# Designing a minibinder for a phage tail assembly protein

Target, phage tail assembly protein: MAFVRKKTKVYPWPVEVERPSETIPGEFEKTSFTGKFARLSRSELNKFEDEDEYSALSKILVGWEDVNEEDGTPISFSKTVLKEFAEDTDFVAAVLAAFKKFYANAQVGN

Starting binder: LLTEAERQRAIGELREYIRQARQIAKTDPDPFNRFFFKQVAKTLAAMLRELEAPGGNAPPPLSLIRELMRETKEQAAANQ

All structures and binding effects here were inferred by computation, and none was measured.

## The middle of helix 2

Mutant 1 combined P31->E, Q39->L and T43->A in the binder's helix 2. P31 had rested on target R42 and N46, Q39 on target A56 and L96, and T43 on target V92 and A93 while hydrogen-bonding to E53. Predicted affinity was essentially unaltered, so the starting binder remained the running best. E31 formed a salt bridge with target R42, L39 kept the old packing, and A43 lost the hydrogen bond. Gains and losses may have cancelled.

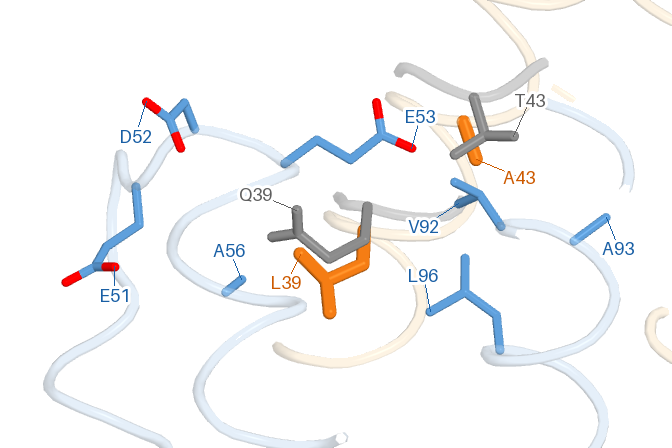
Q39->L and T43->A near target E53, A56, V92 and L96, with old side chains gray, new ones orange and target residues blue. These views use one predicted model apiece and draw its polar contacts as dashes; only those that persist from model to model count as bonds in the text.

Mutant 2 carried Q39->R and K42->R, the lysine having lain against target E53. The computed outcome was a gain, and both edits entered the running best. Each arginine formed a salt bridge with target E53 and hydrogen-bonded to the nearby backbone, while R39 still packed on target A56 and L96. Arginine's long stem and positive tip plausibly suited this border between hydrophobic and acidic surfaces.

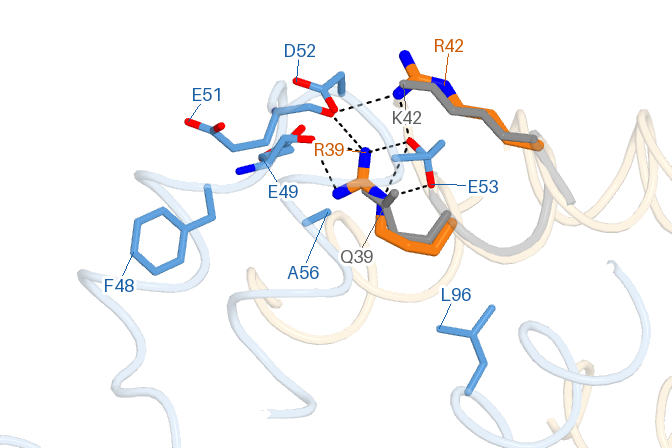
Q39->R and K42->R near target E49, E51, E53, A56 and L96.

Mutant 3 combined R15->K, away from the interface in helix 1, R39->L at that border, and P59->M, where a loop proline had touched target P20 and F28. With these edits, the modelled binder appeared to bind far less tightly. L39 retained packing on target A56 and L96 but lost arginine's polar bonds, and M59 reached only target F28. Either change could have contributed.

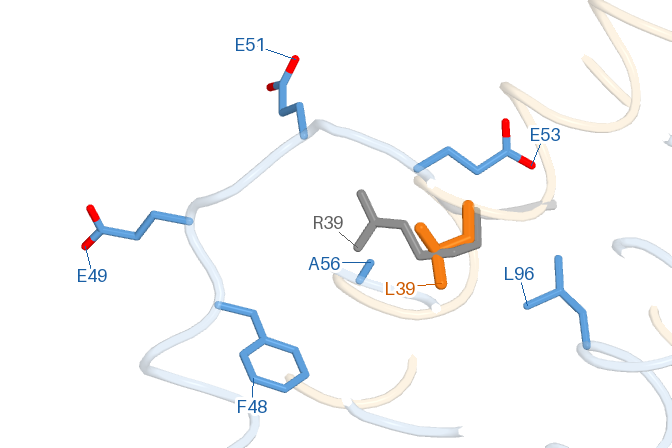
R39->L near target E49, E51, E53, A56 and L96.

## The ends of the interface

Mutant 4 paired P31->E, beside target R42 and N46, with L64->P, where a helix 3 leucine had packed on target A93 and A97. This variant was predicted to bind much worse. E31 bridged to target R42, but binder D30 lost its own bridge there, and P64 only grazed the target. The glutamate may merely have replaced an existing interaction while the proline gave up packing.

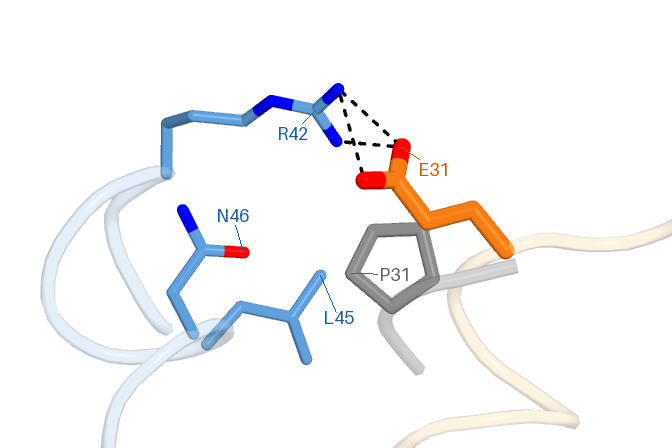
P31->E near target R42, L45 and N46.

Mutant 5 made the single edit P61->L, at a loop residue that had brushed target E18, F28 and D90. It seemed to leave predicted affinity higher, and it joined the running best. L61 itself made no lasting contact, but binder L62 now packed on target P20 and D90, and binder S63 hydrogen-bonded to target E18. Removing the rigid proline probably let its neighbors settle onto the target.

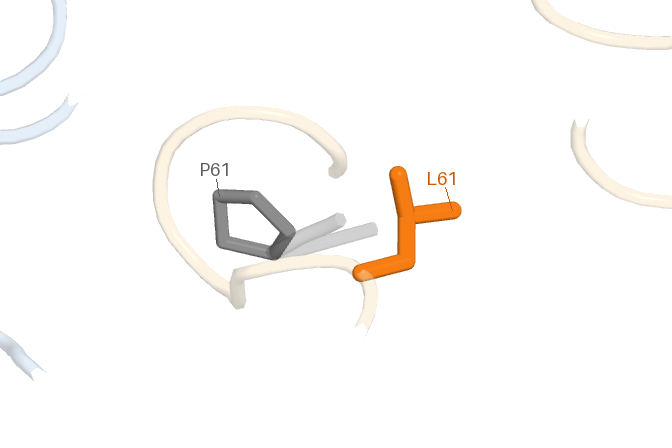
P61->L, with the old binder laid onto the new pose and no target residue close enough to draw.

## Along helix 2 and back to helix 1

Mutant 6 combined A25->K, F36->R and E50->N. A25 had grazed target E49, F36 had packed on target L96 and K100, and E50 had hydrogen-bonded to target T89. Predicted affinity was severely compromised. No reliable binding arrangement emerged, so the new contacts were unknown. Placing a charge against target L96 and beside K100 was one plausible cause.

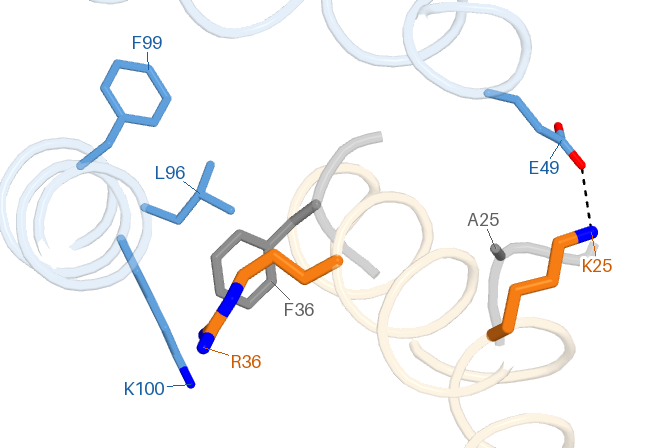
F36->R and A25->K near target E49, L96, F99 and K100.

Mutant 7 paired L1->I, at the binder's free end, with F36->Y, again over target L96 and K100. Against the running best, the computed outcome was a large loss. Y36 still touched both residues, but the binder shifted, and its F35 left target L45. Since residue 1 made no steady contact, the likelier explanation was that this site accommodated the added hydroxyl poorly.

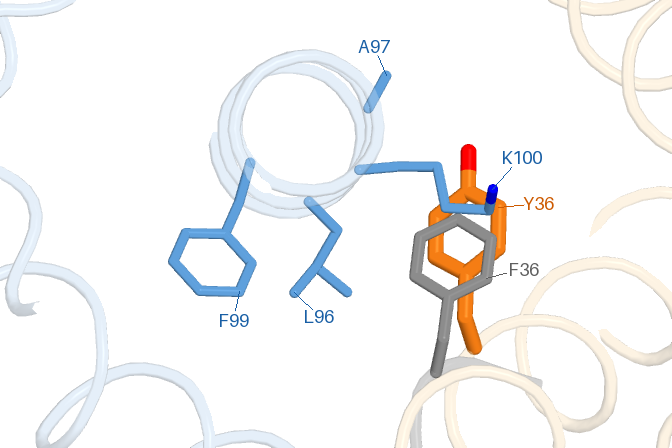
F36->Y near target L96, A97, F99 and K100.

Mutant 8 combined L1->A, K38->Q and P60->T. L1 had been clear of the target, K38 had formed a salt bridge with target D50, and P60 had rested on target P20. The modelled binder appeared to hold the target far less tightly. Q38 offered D50 a neutral hydrogen bond, and T60 stayed on P20, although binder L62 left it. Lost charge pairing or a looser loop could have been responsible.

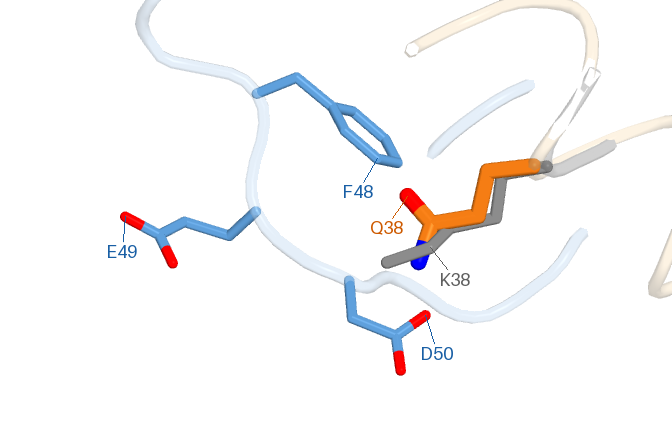
K38->Q near target F48, E49 and D50.

Mutant 9 carried A10->Y at a helix 1 position with no steady target contact. The variant was predicted to bind about as well and was not kept. Y10 also stayed clear of the target, which probably explained why the extra bulk mattered little.

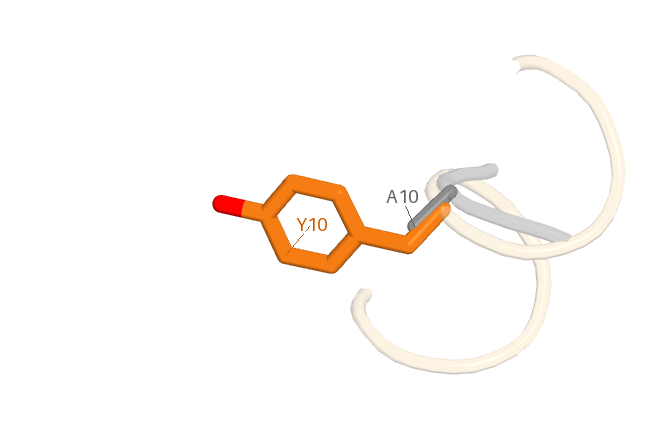
A10->Y, with no target residue close enough to draw.

## Helix 3 and the binder's loops

Mutant 10 made the edit L64->R, replacing a leucine that by then packed on target A94. This seemed to leave computed affinity much lower. R64 only brushed target E18, and the binder shifted, losing contacts as far away as its D30 bridge to target R42. A long, charged side chain apparently fitted this alanine-rich surface poorly.

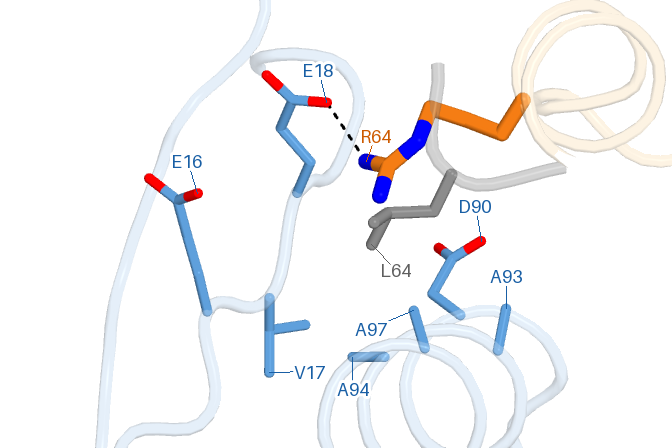
L64->R near target E18, D90, A93, A94 and A97.

Mutant 11 combined K38->R, I65->V and E67->L. K38 had bridged to target D50, I65 had grazed target T89 and A93, and E67 had bridged to target K101. Predicted affinity was badly compromised. In a shifted complex, R38 turned to target E49, V65 lost touch, and L67 packed on target A93 and A97. The new packing may not have repaid the lost salt bridges.

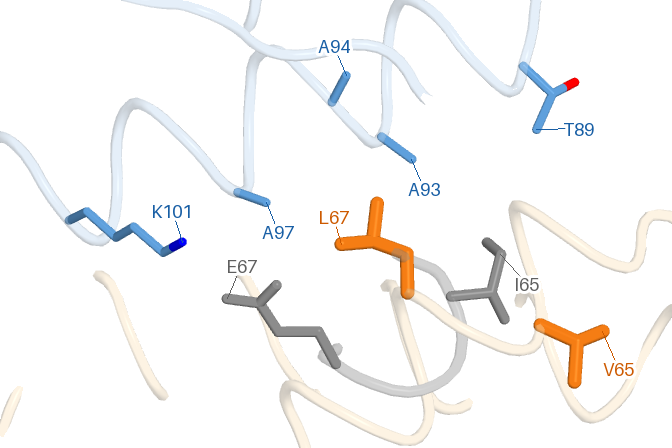
E67->L and I65->V near target T89, A93, A97 and K101.

Mutant 12 paired D30->S with E67->L, replacing the acidic partners of target R42 and K101, respectively. The computed outcome was a heavy loss relative to the running best. S30 merely grazed target Y103, L67 again lay on target A93 and A97, and the binder moved. These charge pairs may have held it in register, though neither edit was tested alone.

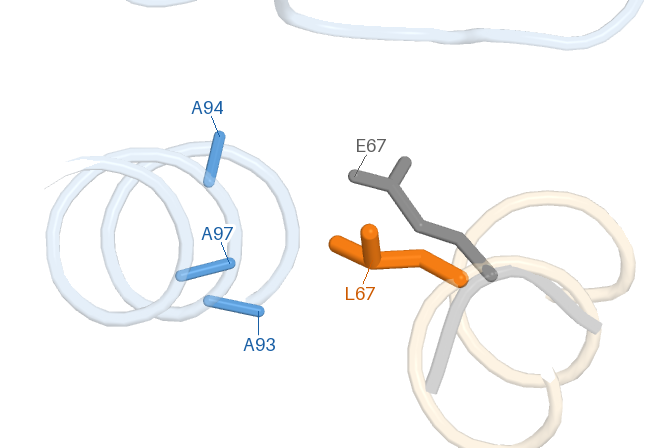
E67->L near target A93, A94 and A97, with the old binder laid onto the new pose.

Mutant 13 carried L62->S, at a loop leucine that had packed on target P20, F28 and D90. The modelled binder appeared to bind about as tightly, and the running best stood. S62 lay against target E18 and F28, suggesting that this partly polar site did not need a large hydrophobic residue.

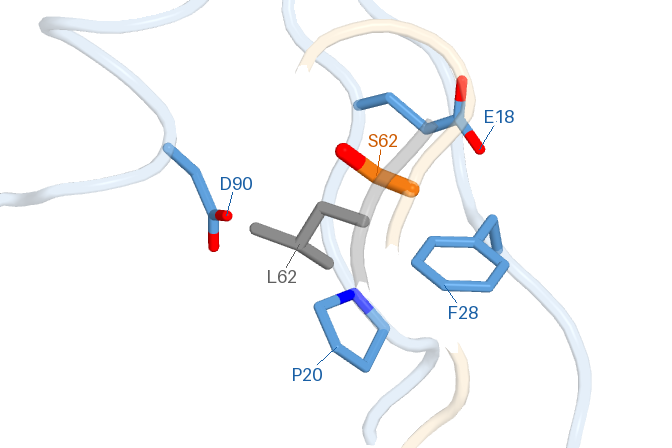
L62->S near target E18, P20, F28 and D90.

## The start of helix 2 and the start of helix 3

Mutant 14 made the edit R34->Y. The arginine had hydrogen-bonded to target N46 and formed a salt bridge with target E49. The variant was predicted to bind far worse. Its placement on the target was too uncertain to assign contacts, but tyrosine could not have supplied the positive charge that paired with E49.

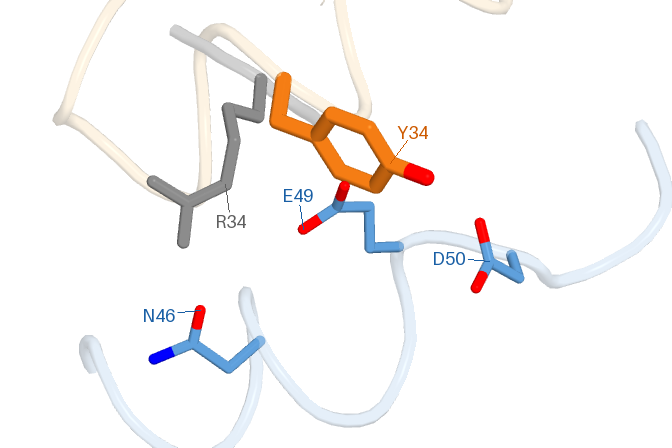
R34->Y near target N46, E49 and D50, with the variant laid onto the earlier design's pose.

Mutant 15 combined P31->E, L62->S and L64->P. P31 had rested on target R42, L62 on target P20, F28 and D90, and L64 on target A94. Together they seemed to leave predicted affinity higher, and all three entered the running best. E31 bridged to target R42, S62 hydrogen-bonded to target D90, and P64 packed on target E18, A93 and A94.

P31->E and L64->P had fared badly in mutant 4, which still had P61 and L62. The remodelled loop may have let P64 seat properly in the first turn of helix 3, where proline is often tolerated. No single edit could be credited.

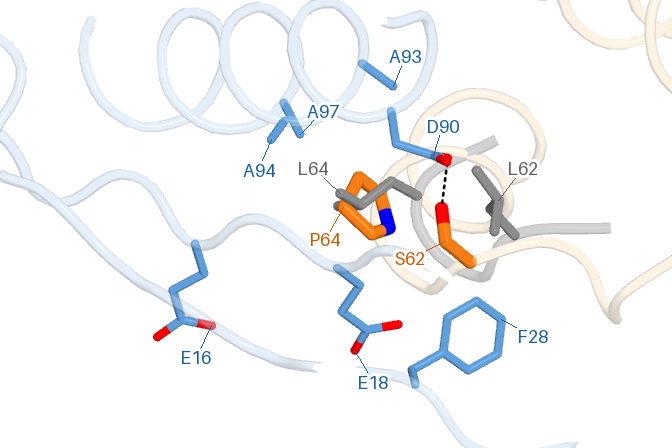
L64->P and L62->S near target E18, F28, D90, A93 and A94.

## The hydrophobic center and its rim

Mutant 16 combined F32->V, F35->E and A46->H. F32 had packed on target L45, F99, K100 and Y103, F35 on target L45, F48, A56, I60 and F99, and A46 had grazed target T89. Predicted affinity was sharply compromised. V32 kept only target L45 and Y103, E35 kept only F48, and H46 made slight contact. Shrinking one aromatic and charging the other probably left the hydrophobic groove poorly filled.

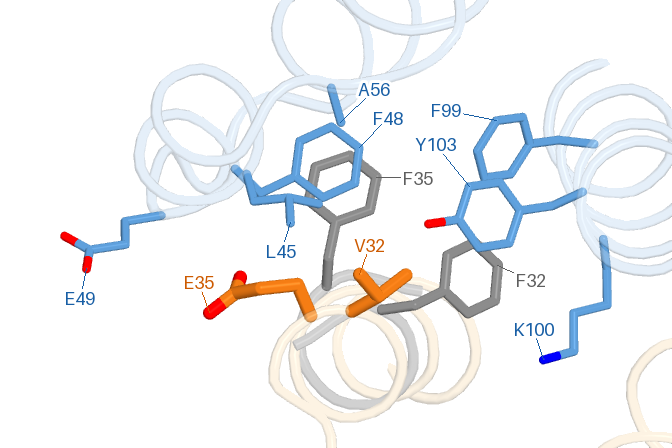
F35->E and F32->V near target L45, F48, A56, F99 and Y103.

Mutant 17 paired A25->D, beside target E49, with E71->V, where the glutamate had bridged to target K100. The computed outcome was a wash, and neither edit was kept. D25 brought like charges together, V71 only packed on K100, and binder E67 lost its bridge to target K101. The contacts did not explain why this cost so little.

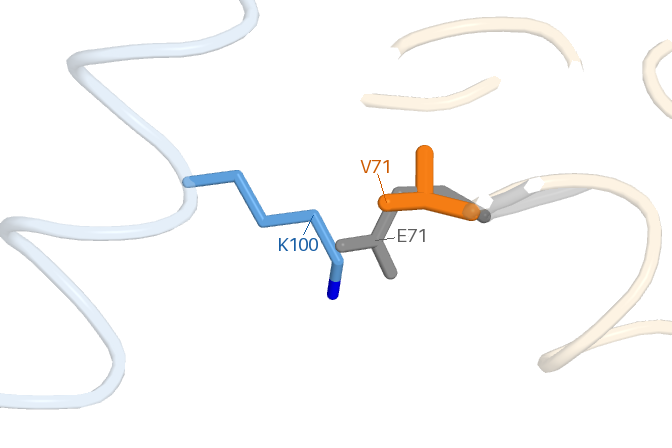
E71->V near target K100.

Mutant 18 combined E31->Y and L68->E. E31 had bridged to target R42, and L68 had packed on target A93, L96 and A97. The modelled binder appeared to bind much less tightly. Y31 hydrogen-bonded to target N46 but lost the salt bridge, while E68 touched only target A93. A carboxylate on this hydrophobic patch was a likely cost, though the edits were not separated.

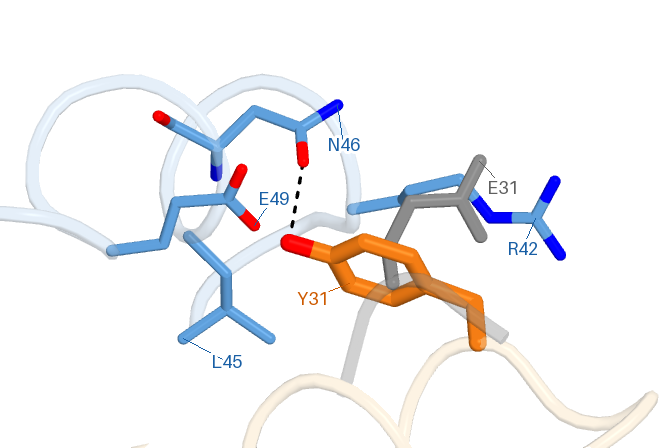
E31->Y near target R42, L45, N46 and E49.

Mutant 19 made the reversion R42->K in the binder, where the arginine had bonded to target E53 and the backbone of target E51. The variant was predicted to bind about as well, so the arginine stayed. K42 only packed on E53. Such tolerance suggested that R39 had supplied most of the gain in mutant 2.

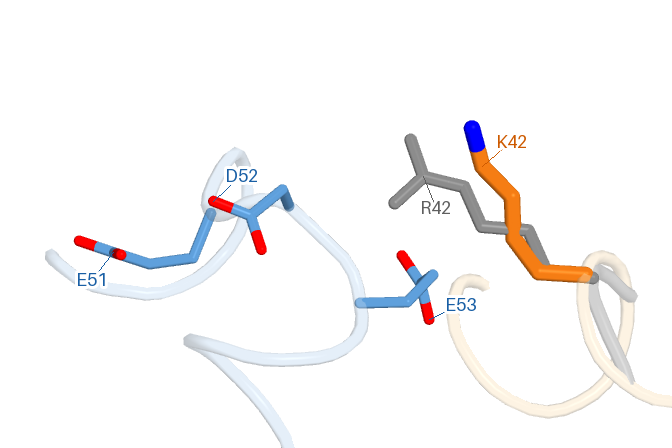
Binder R42->K near target E51, D52 and E53.

## What the target asked of a binder

The best design overall was mutant 15, carrying P31->E, Q39->R, K42->R, P61->L, L62->S and L64->P. It was predicted to bind far better than the starting binder, with a confidently modelled interface.

Its sequence: LLTEAERQRAIGELREYIRQARQIAKTDPDEFNRFFFKRVARTLAAMLRELEAPGGNAPPLSSPIRELMRETKEQAAANQ

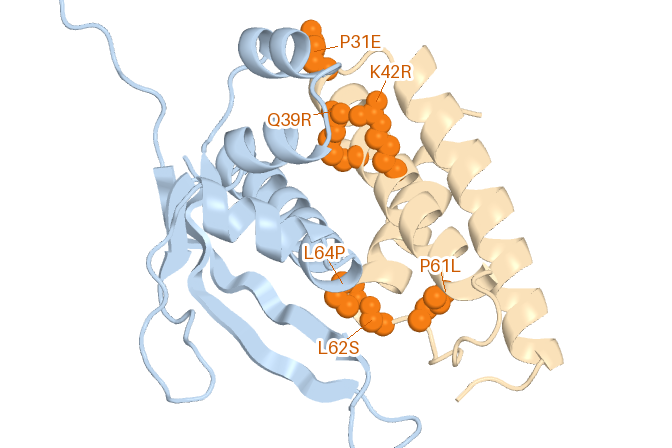
The whole final complex, with the target pale blue, the binder pale orange and side chains that differ from the start as orange spheres.

The predictions favored a hydrophobic center: binder F32, F35 and F36 over target L45, F48, L96 and F99, with binder L68 on target A93, L96 and A97. Around it they favored complementary charges. Binder R34, K38 and especially R39 met the target's acidic E49, D50 and E53, while binder position 42 accepted arginine or lysine. Acidic residues near the start of helix 2 and at binder 67 faced target R42 and K101, although the bridge from binder 71 appeared dispensable.

Near target E18, F28 and D90, the predictions favored replacing binder P61 and then using compact S62 and P64, introduced together with E31. They disfavored arginine at binder 64, tyrosine at 34, and combinations that put polar groups in the hydrophobic center or stripped charge from R39 or K38. Most of those combinations left individual blame uncertain, and mutants 4 and 15 showed that the same edits could fare differently once neighboring residues had changed.